# Fitting a minibinder to CcmA

The surface covered by this binder is a stretch of strands and loops on CcmA, a cell shape determination protein from Gammaproteobacteria. It offers hydrophobic side chains for packing and exposed backbone for hydrogen bonding.

Target sequence: MSFATGGTTLISKATEIVGDVHFSGNLEIEGKVRGNIIADSKGDARVRIMEKGQVEGDIRVPSVIINGHVKGNVHSDKHIELAAKAVVEGNVHYHMIEMVKGSQVNGNLVYGATETKAKAAPAPALKGVSEAG

Starting binder: SEYDRIERIFLAFIRSLRELIAESAGDPKLRRNYQKNLAQALGQLAAFRRQRARDEAAEREGERERERESQ

The predicted pose of the binder on its target:
Amino acid sequence: MSFATGGTTLISKATEIVGDVHFSGNLEIEGKVRGNIIADSKGDARVRIMEKGQVEGDIRVPSVIINGHVKGNVHSDKHIELAAKAVVEGNVHYHMIEMVKGSQVNGNLVYGATETKAKAAPAPALKGVSEAG
Amino acid sequence: SEYDRIERIFLAFIRSLRELIAESAGDPKLRRNYQKNLAQALGQLAAFRRQRARDEAAEREGERERERESQ
């Protein structure tokens, strides 16, 4: 079950949020957030930072579209699009990434490293994996 | 396989970065940024390939160990 696709939260350009933003569904940011952007859903939450949007903090959202400024690290386990006005100052942890001409990342682009969910079922207890081999 | 899927992601991204570099000839700062991103992606692909080789070798060793234990 997903939330209704019309569930969109807008942080308008006249708004500055100080603190973490927890959301589900779609989030669009035209204003400024000084804090982390965290999707609570395990599904298809999406955040879009609009051209004048600014985020100072980390983004942890399955699908991320950036067309504004992010100062912090971005973590996505599904899809990242960096649109033409995007500037990210920090590391981008991606699984699938598209960059449009004009976009910039001043930091490292790192595949994976999403979370520690890969509890490879007790590999040491069931099937050994040799160290350096 | 999952390794094949991940490698395809690296290769597709690297291809797109090369295209961005070609399209940015008139913007040296932007081109330099993409060249840096490309260098990072290439390094990560190389590291991924090394890790893949280690994982596959460890899996072969684990299979041999299980075969010995099932005697």

The binder has two helices and 71 residues, so every residue numbered above 71 belongs to the target. Each mutant is made from the best design so far, called the working design, and compared with it. All structures and outcomes here are computed predictions, untested by experiment.

## 1. I9L+Y34I

Problem: The binder's I9, in helix 1, rests on target Y111. Y34, in helix 2, lies against M99 and hydrogen-bonds to the backbone of G102 and S103. Does I9L+Y34I help or hurt predicted binding?

Solution: It hurts greatly, and no reliable pose emerges. Isoleucine cannot supply tyrosine's hydrogen bonds, though either mutation could be responsible.

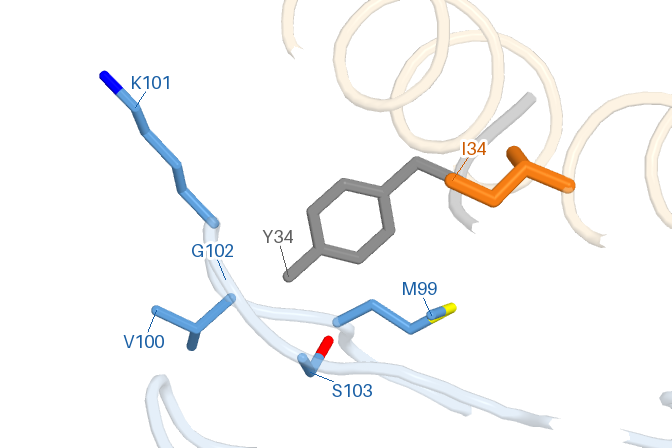
Y34I, with the old side chain gray, the new one orange and target residues M99 to S103 blue. In every panel, a dashed line is a polar contact in that particular model; only those that persist from model to model count as bonds in the text.

## 2. L20F

Problem: L20, in helix 1, touches M99 and K101. True or false: L20F is predicted to bind less tightly than the working design.

Solution: True. The ring also reaches V100, but the binder shifts and Y34 leaves M99. Phenylalanine probably fits this site less well.

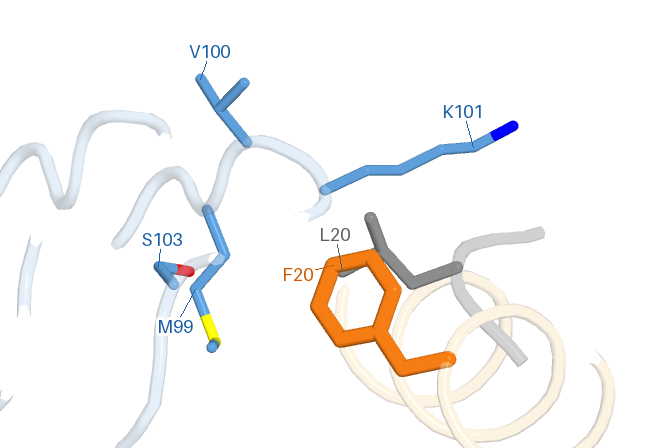
L20F beside target M99, V100 and K101.

## 3. I9G+Y34L

Problem: I9 meets Y111, while Y34 holds M99, G102 and S103. Should I9G+Y34L be considered a predicted downgrade?

Solution: Yes, a large one. In a shifted pose, G9 only grazes M96 and L34 only grazes M99. Lost packing, lost hydrogen bonds and glycine's flexibility may all contribute.

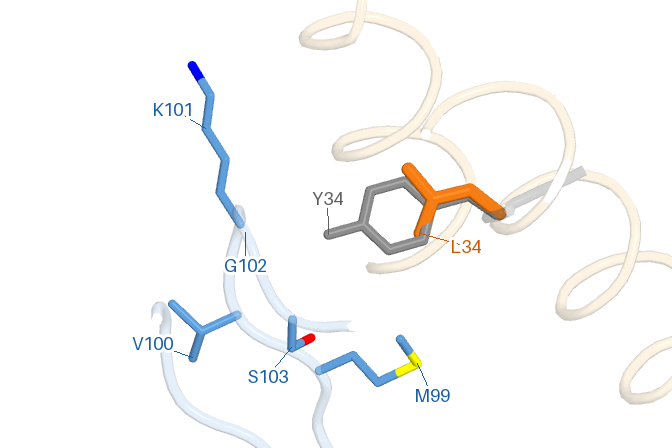
Y34L beside target M99, G102 and S103.

## 4. S24Q+Q44K

Problem: S24, in the binder's loop, brushes K101. Q44, in helix 2, touches V110 and hydrogen-bonds to the backbone of L109 and Y111. Does S24Q+Q44K help or hurt in the model?

Solution: It hurts badly. Q24 finds no stable partner, and K44 merely skims V110. Lysine cannot both donate and accept hydrogen bonds as an amide does, a plausible part of the loss.

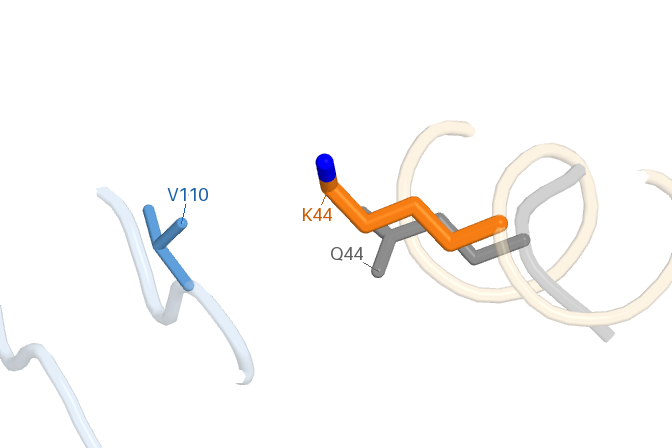
Q44K near target V110, with the old binder overlaid on the new pose.

## 5. Y34R

Problem: Y34 links M99 with the backbone of G102 and S103. True or false: Y34R weakens predicted binding.

Solution: True, severely. The binder can no longer be placed with confidence. Arginine can donate hydrogen bonds, so the site seems to need tyrosine's particular shape too.

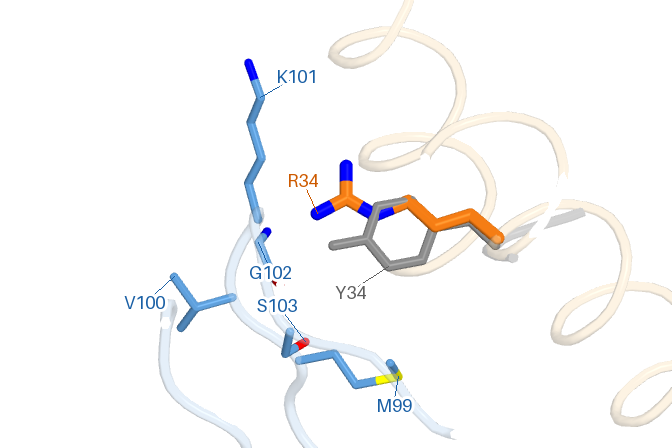
Y34R overlaid on the earlier pose, beside target M99 to S103.

## 6. L20M

Problem: L20 sits against M99 and K101. Is L20M expected to be a downgrade?

Solution: Yes. Methionine keeps both partners, but the pose moves and E23 loses its backbone hydrogen bond with K101. Leucine's compact shape appears to matter beyond its hydrophobicity.

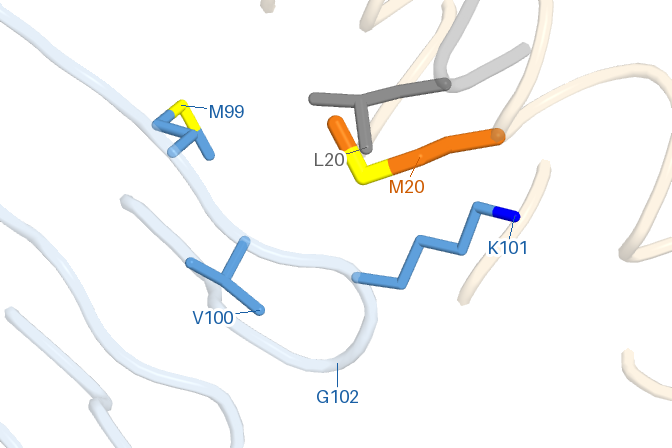
L20M beside target M99 and K101.

## 7. Q40N+E59A

Problem: In helix 2, Q40 packs against N108 and hydrogen-bonds to it and to the backbone of G107 and L109. E59 has no steady target contact. Does Q40N+E59A help or hurt predicted binding?

Solution: It helps, and both mutations enter the working design. N40 keeps N108 but gives up the backbone bonds, while N37 gains one to V105. The shorter amide may seat the helix better, or alanine may stabilize it; the two effects cannot be separated.

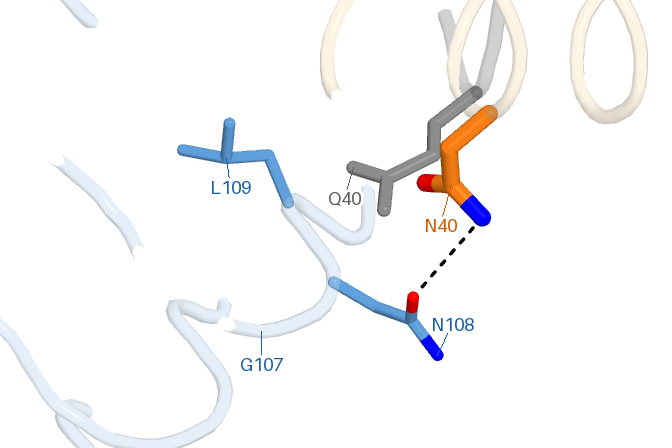
Q40N beside target G107, N108 and L109.

## 8. Q44D

Problem: Q44 bonds to the backbone of L109 and Y111. True or false: Q44D loosens modelled binding.

Solution: True. D44 rests on Y111 without those bonds, and I9 slips off Y111. Aspartate is shorter and lacks a side-chain donor, which probably suits this strand poorly.

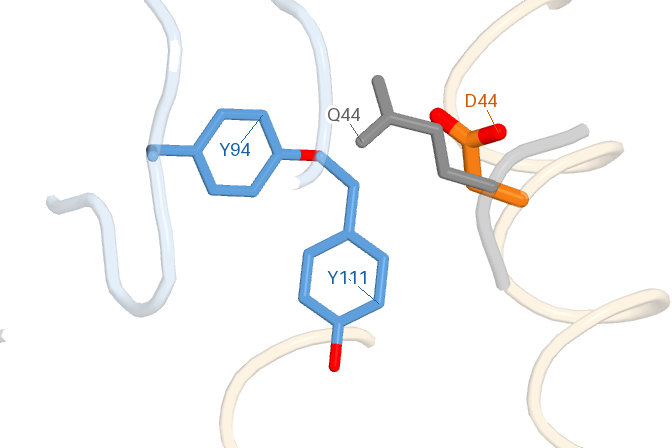
Q44D near target Y94 and Y111, with the old binder overlaid on the new pose.

## 9. Y34A

Problem: Y34 still contacts M99, G102 and S103. Does Y34A count as a predicted downgrade?

Solution: Yes, a steep one. No dependable pose remains without the ring and hydroxyl, suggesting that this tyrosine anchors the binder.

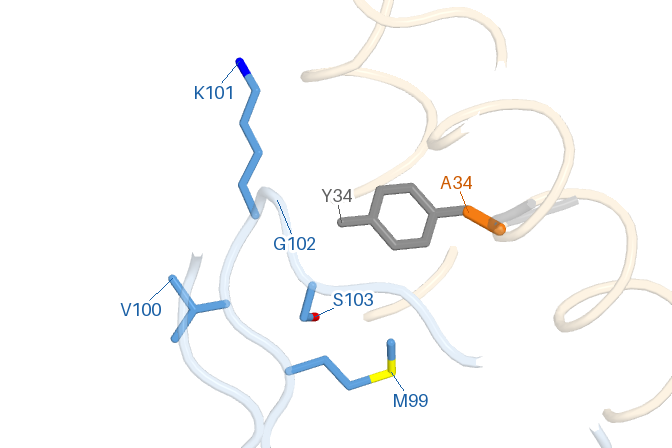
Y34A overlaid on the earlier pose, beside target M99 to S103.

## 10. R18Q+A22R

Problem: R18 and A22, in helix 1, make no lasting contact with the target. Is R18Q+A22R predicted to help or hurt?

Solution: It hurts greatly. Neither new residue engages the target, and the contacts do not explain the result.

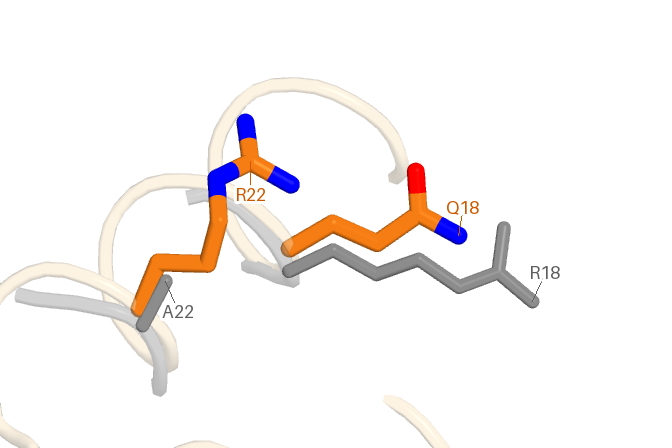
R18Q+A22R, with no target residue close enough to draw.

## 11. Q44N+S70A

Problem: Q44 bonds to L109 and Y111, while S70, at the end of helix 2, has no regular partner. True or false: Q44N+S70A lowers predicted affinity.

Solution: True, by a lot. The binder shifts, and N44 bonds only to the L109 backbone. The shorter amide may lack reach, although S70A could also contribute.

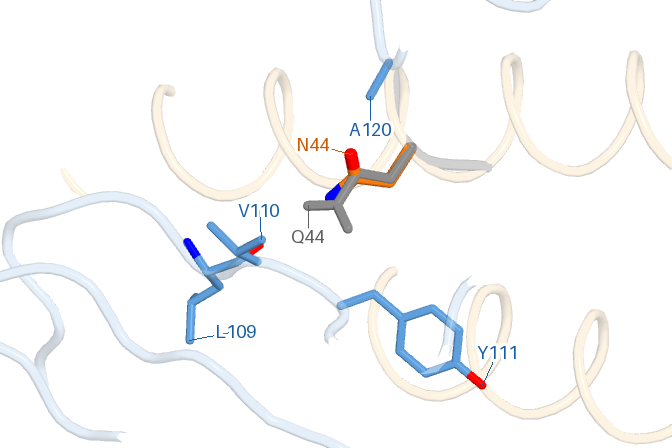
Q44N near target L109 to Y111, with the old binder overlaid on the new pose.

## 12. E23L

Problem: E23, at the end of helix 1, has a backbone hydrogen bond with K101. Should we expect E23L to be a downgrade?

Solution: Yes, the predicted loss is large. L23 packs against K101 instead, and the shifted binder loses contacts at L30, N33 and Y34. Glutamate's negative charge near the lysine may help align the helices.

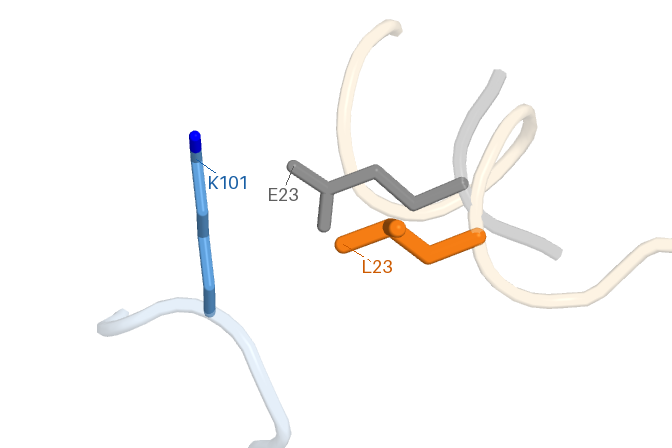
E23L near target K101, with the old binder overlaid on the new pose.

## 13. N37E

Problem: N37, in helix 2, touches L109 and bonds to the V105 backbone. Does N37E help or hurt computed binding?

Solution: It hurts. E37 bonds to the L109 backbone instead, as does N40, which leaves N108. The longer, charged side chain seems to rearrange the polar network unfavorably.

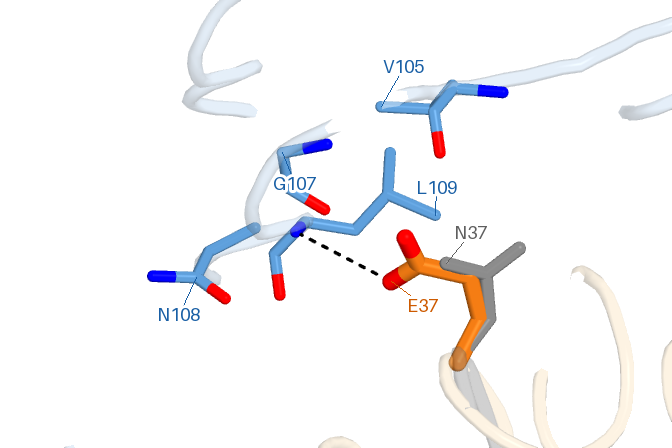
N37E near target V105, N108 and L109, with the old binder overlaid on the new pose.

## 14. F13L

Problem: F13, in helix 1, lies against Y94, I97, M99 and L109. True or false: F13L is predicted to bind less tightly.

Solution: False; predicted binding is tighter, and F13L joins the working design. L13 keeps only Y94 and L109, but the pose adjusts and L17 reaches M99. The smaller side chain may let the helix settle more comfortably.

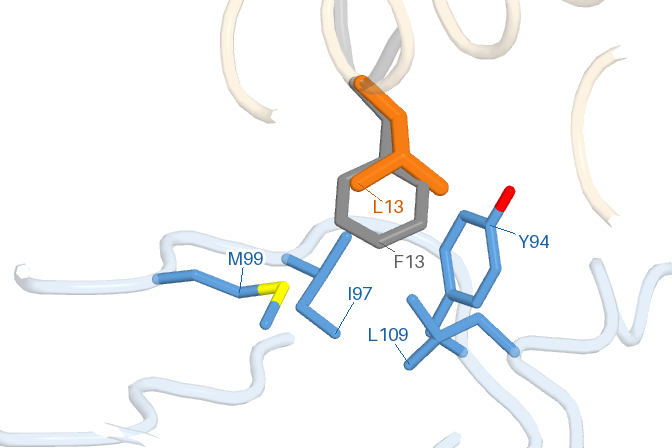
F13L near target Y94, I97, M99 and L109, with the old binder overlaid on the new pose.

## 15. F10L+A47G

Problem: F10, in helix 1, now contacts Y111 and L126. A47, in helix 2, grazes P124 and L126. Is F10L+A47G a downgrade in the model?

Solution: Yes, a major one. L10 keeps only Y111, and G47 loses touch with the target. Either mutation could matter, as both withdraw from L126.

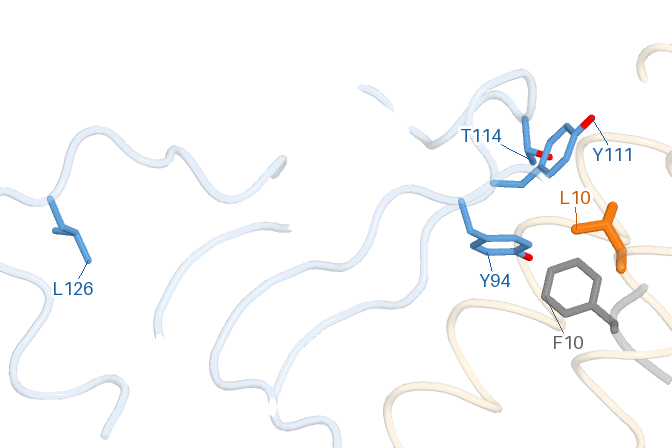
F10L beside target Y94, Y111 and L126.

## 16. P28R+Q44D

Problem: P28, early in helix 2, has no stable target contact, and Q44 now bonds to the L109 backbone. Does P28R+Q44D help or hurt predicted binding?

Solution: It hurts sharply. R28 gains no partner, and D44 only brushes L109 to Y111. Q44D was harmful alone in an earlier design, so it probably explains some of this.

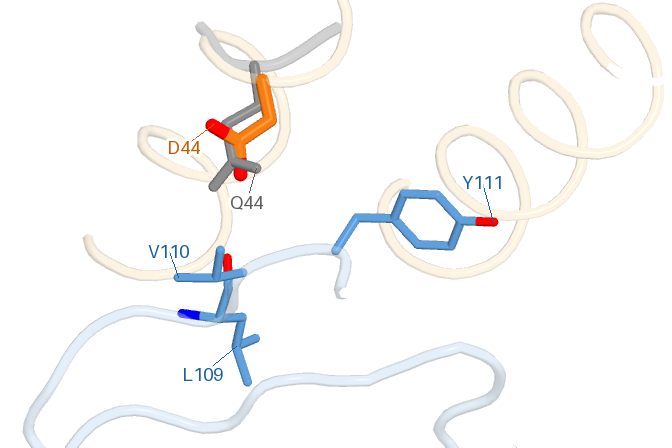
Q44D near target L109 to Y111, with the old binder overlaid on the new pose.

## 17. F10L+N40S

Problem: F10 touches Y111 and L126, while N40 packs against N108 and hydrogen-bonds to it. True or false: F10L+N40S reduces expected affinity.

Solution: True. L10 just skims Y94 and Y111, and S40 keeps its hydrogen bond without the packing. Looser contact at either site could be the cause.

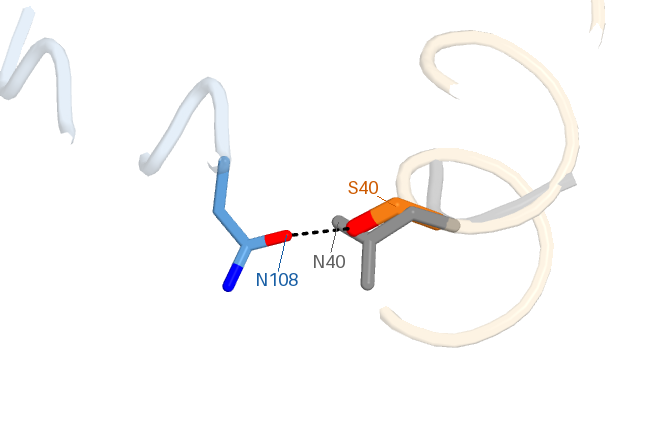
N40S near target N108, with the old binder overlaid on the new pose.

## 18. F48K

Problem: F48, in helix 2, rests on L126 in a target helix. Should F48K be considered a predicted downgrade?

Solution: Yes, a large one. K48 makes no lasting contact, and the pose moves. A charged side chain is probably a poor partner for this leucine.

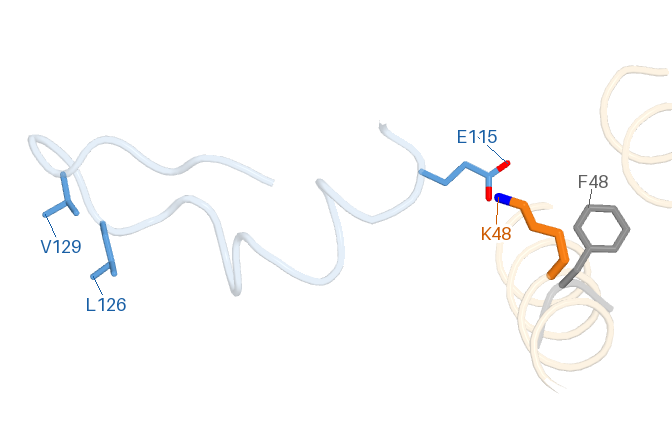
F48K beside target E115, L126 and V129.

## 19. A47G

Problem: A47 lightly touches P124 and L126. Does A47G alone help or hurt in the model?

Solution: It hurts greatly. Those contacts vanish, the binder shifts, and N40 loses its bond to N108. Glycine may loosen the helix as well as removing a methyl group, and this could suffice to explain mutant 15.

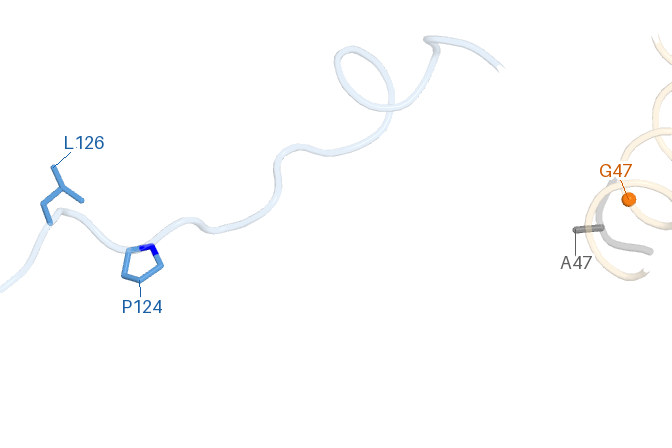
A47G beside target P124 and L126.

## What CcmA wants from a binder

The best design is mutant 14, carrying F13L+Q40N+E59A. It is predicted to be far better than the start, with a confidently modelled interface.

Final binder: SEYDRIERIFLALIRSLRELIAESAGDPKLRRNYQKNLANALGQLAAFRRQRARDEAAAREGERERERESQ

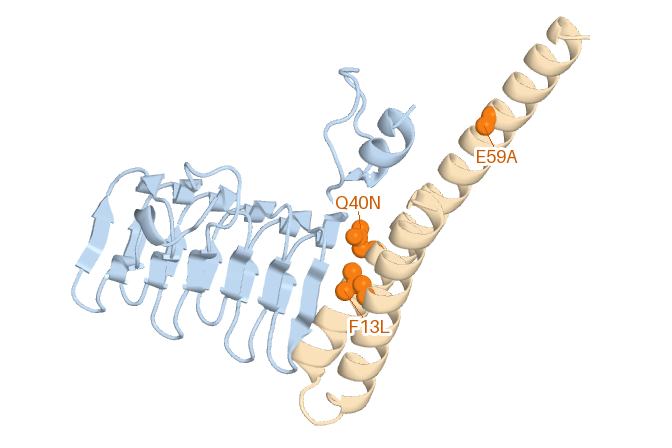
The final complex, with the target pale blue, the binder pale orange and the mutated side chains as orange spheres.

The predictions favor a hydrophobic face on helix 1: I6, I9 and F10 around target Y111, L13 on Y94 and L109, and L17 and L20 on M99. Fit appears to matter more than bulk, since leucine beats phenylalanine at both 13 and 20. Beside target K101, glutamate is preferred to leucine at 23.

On helix 2, they favor tyrosine at 34 and amides along the target's strands: N33 and N37 at V105, N40 at N108, and the longer Q44 at L109. A47 and F48 supply nonpolar surface near target L126.

They argue against replacing Y34, shortening Q44, placing charge at 37, 44 or 48, and introducing glycine into the helices. Even positions without target contacts, such as 18 and 22, cannot be assumed free to change.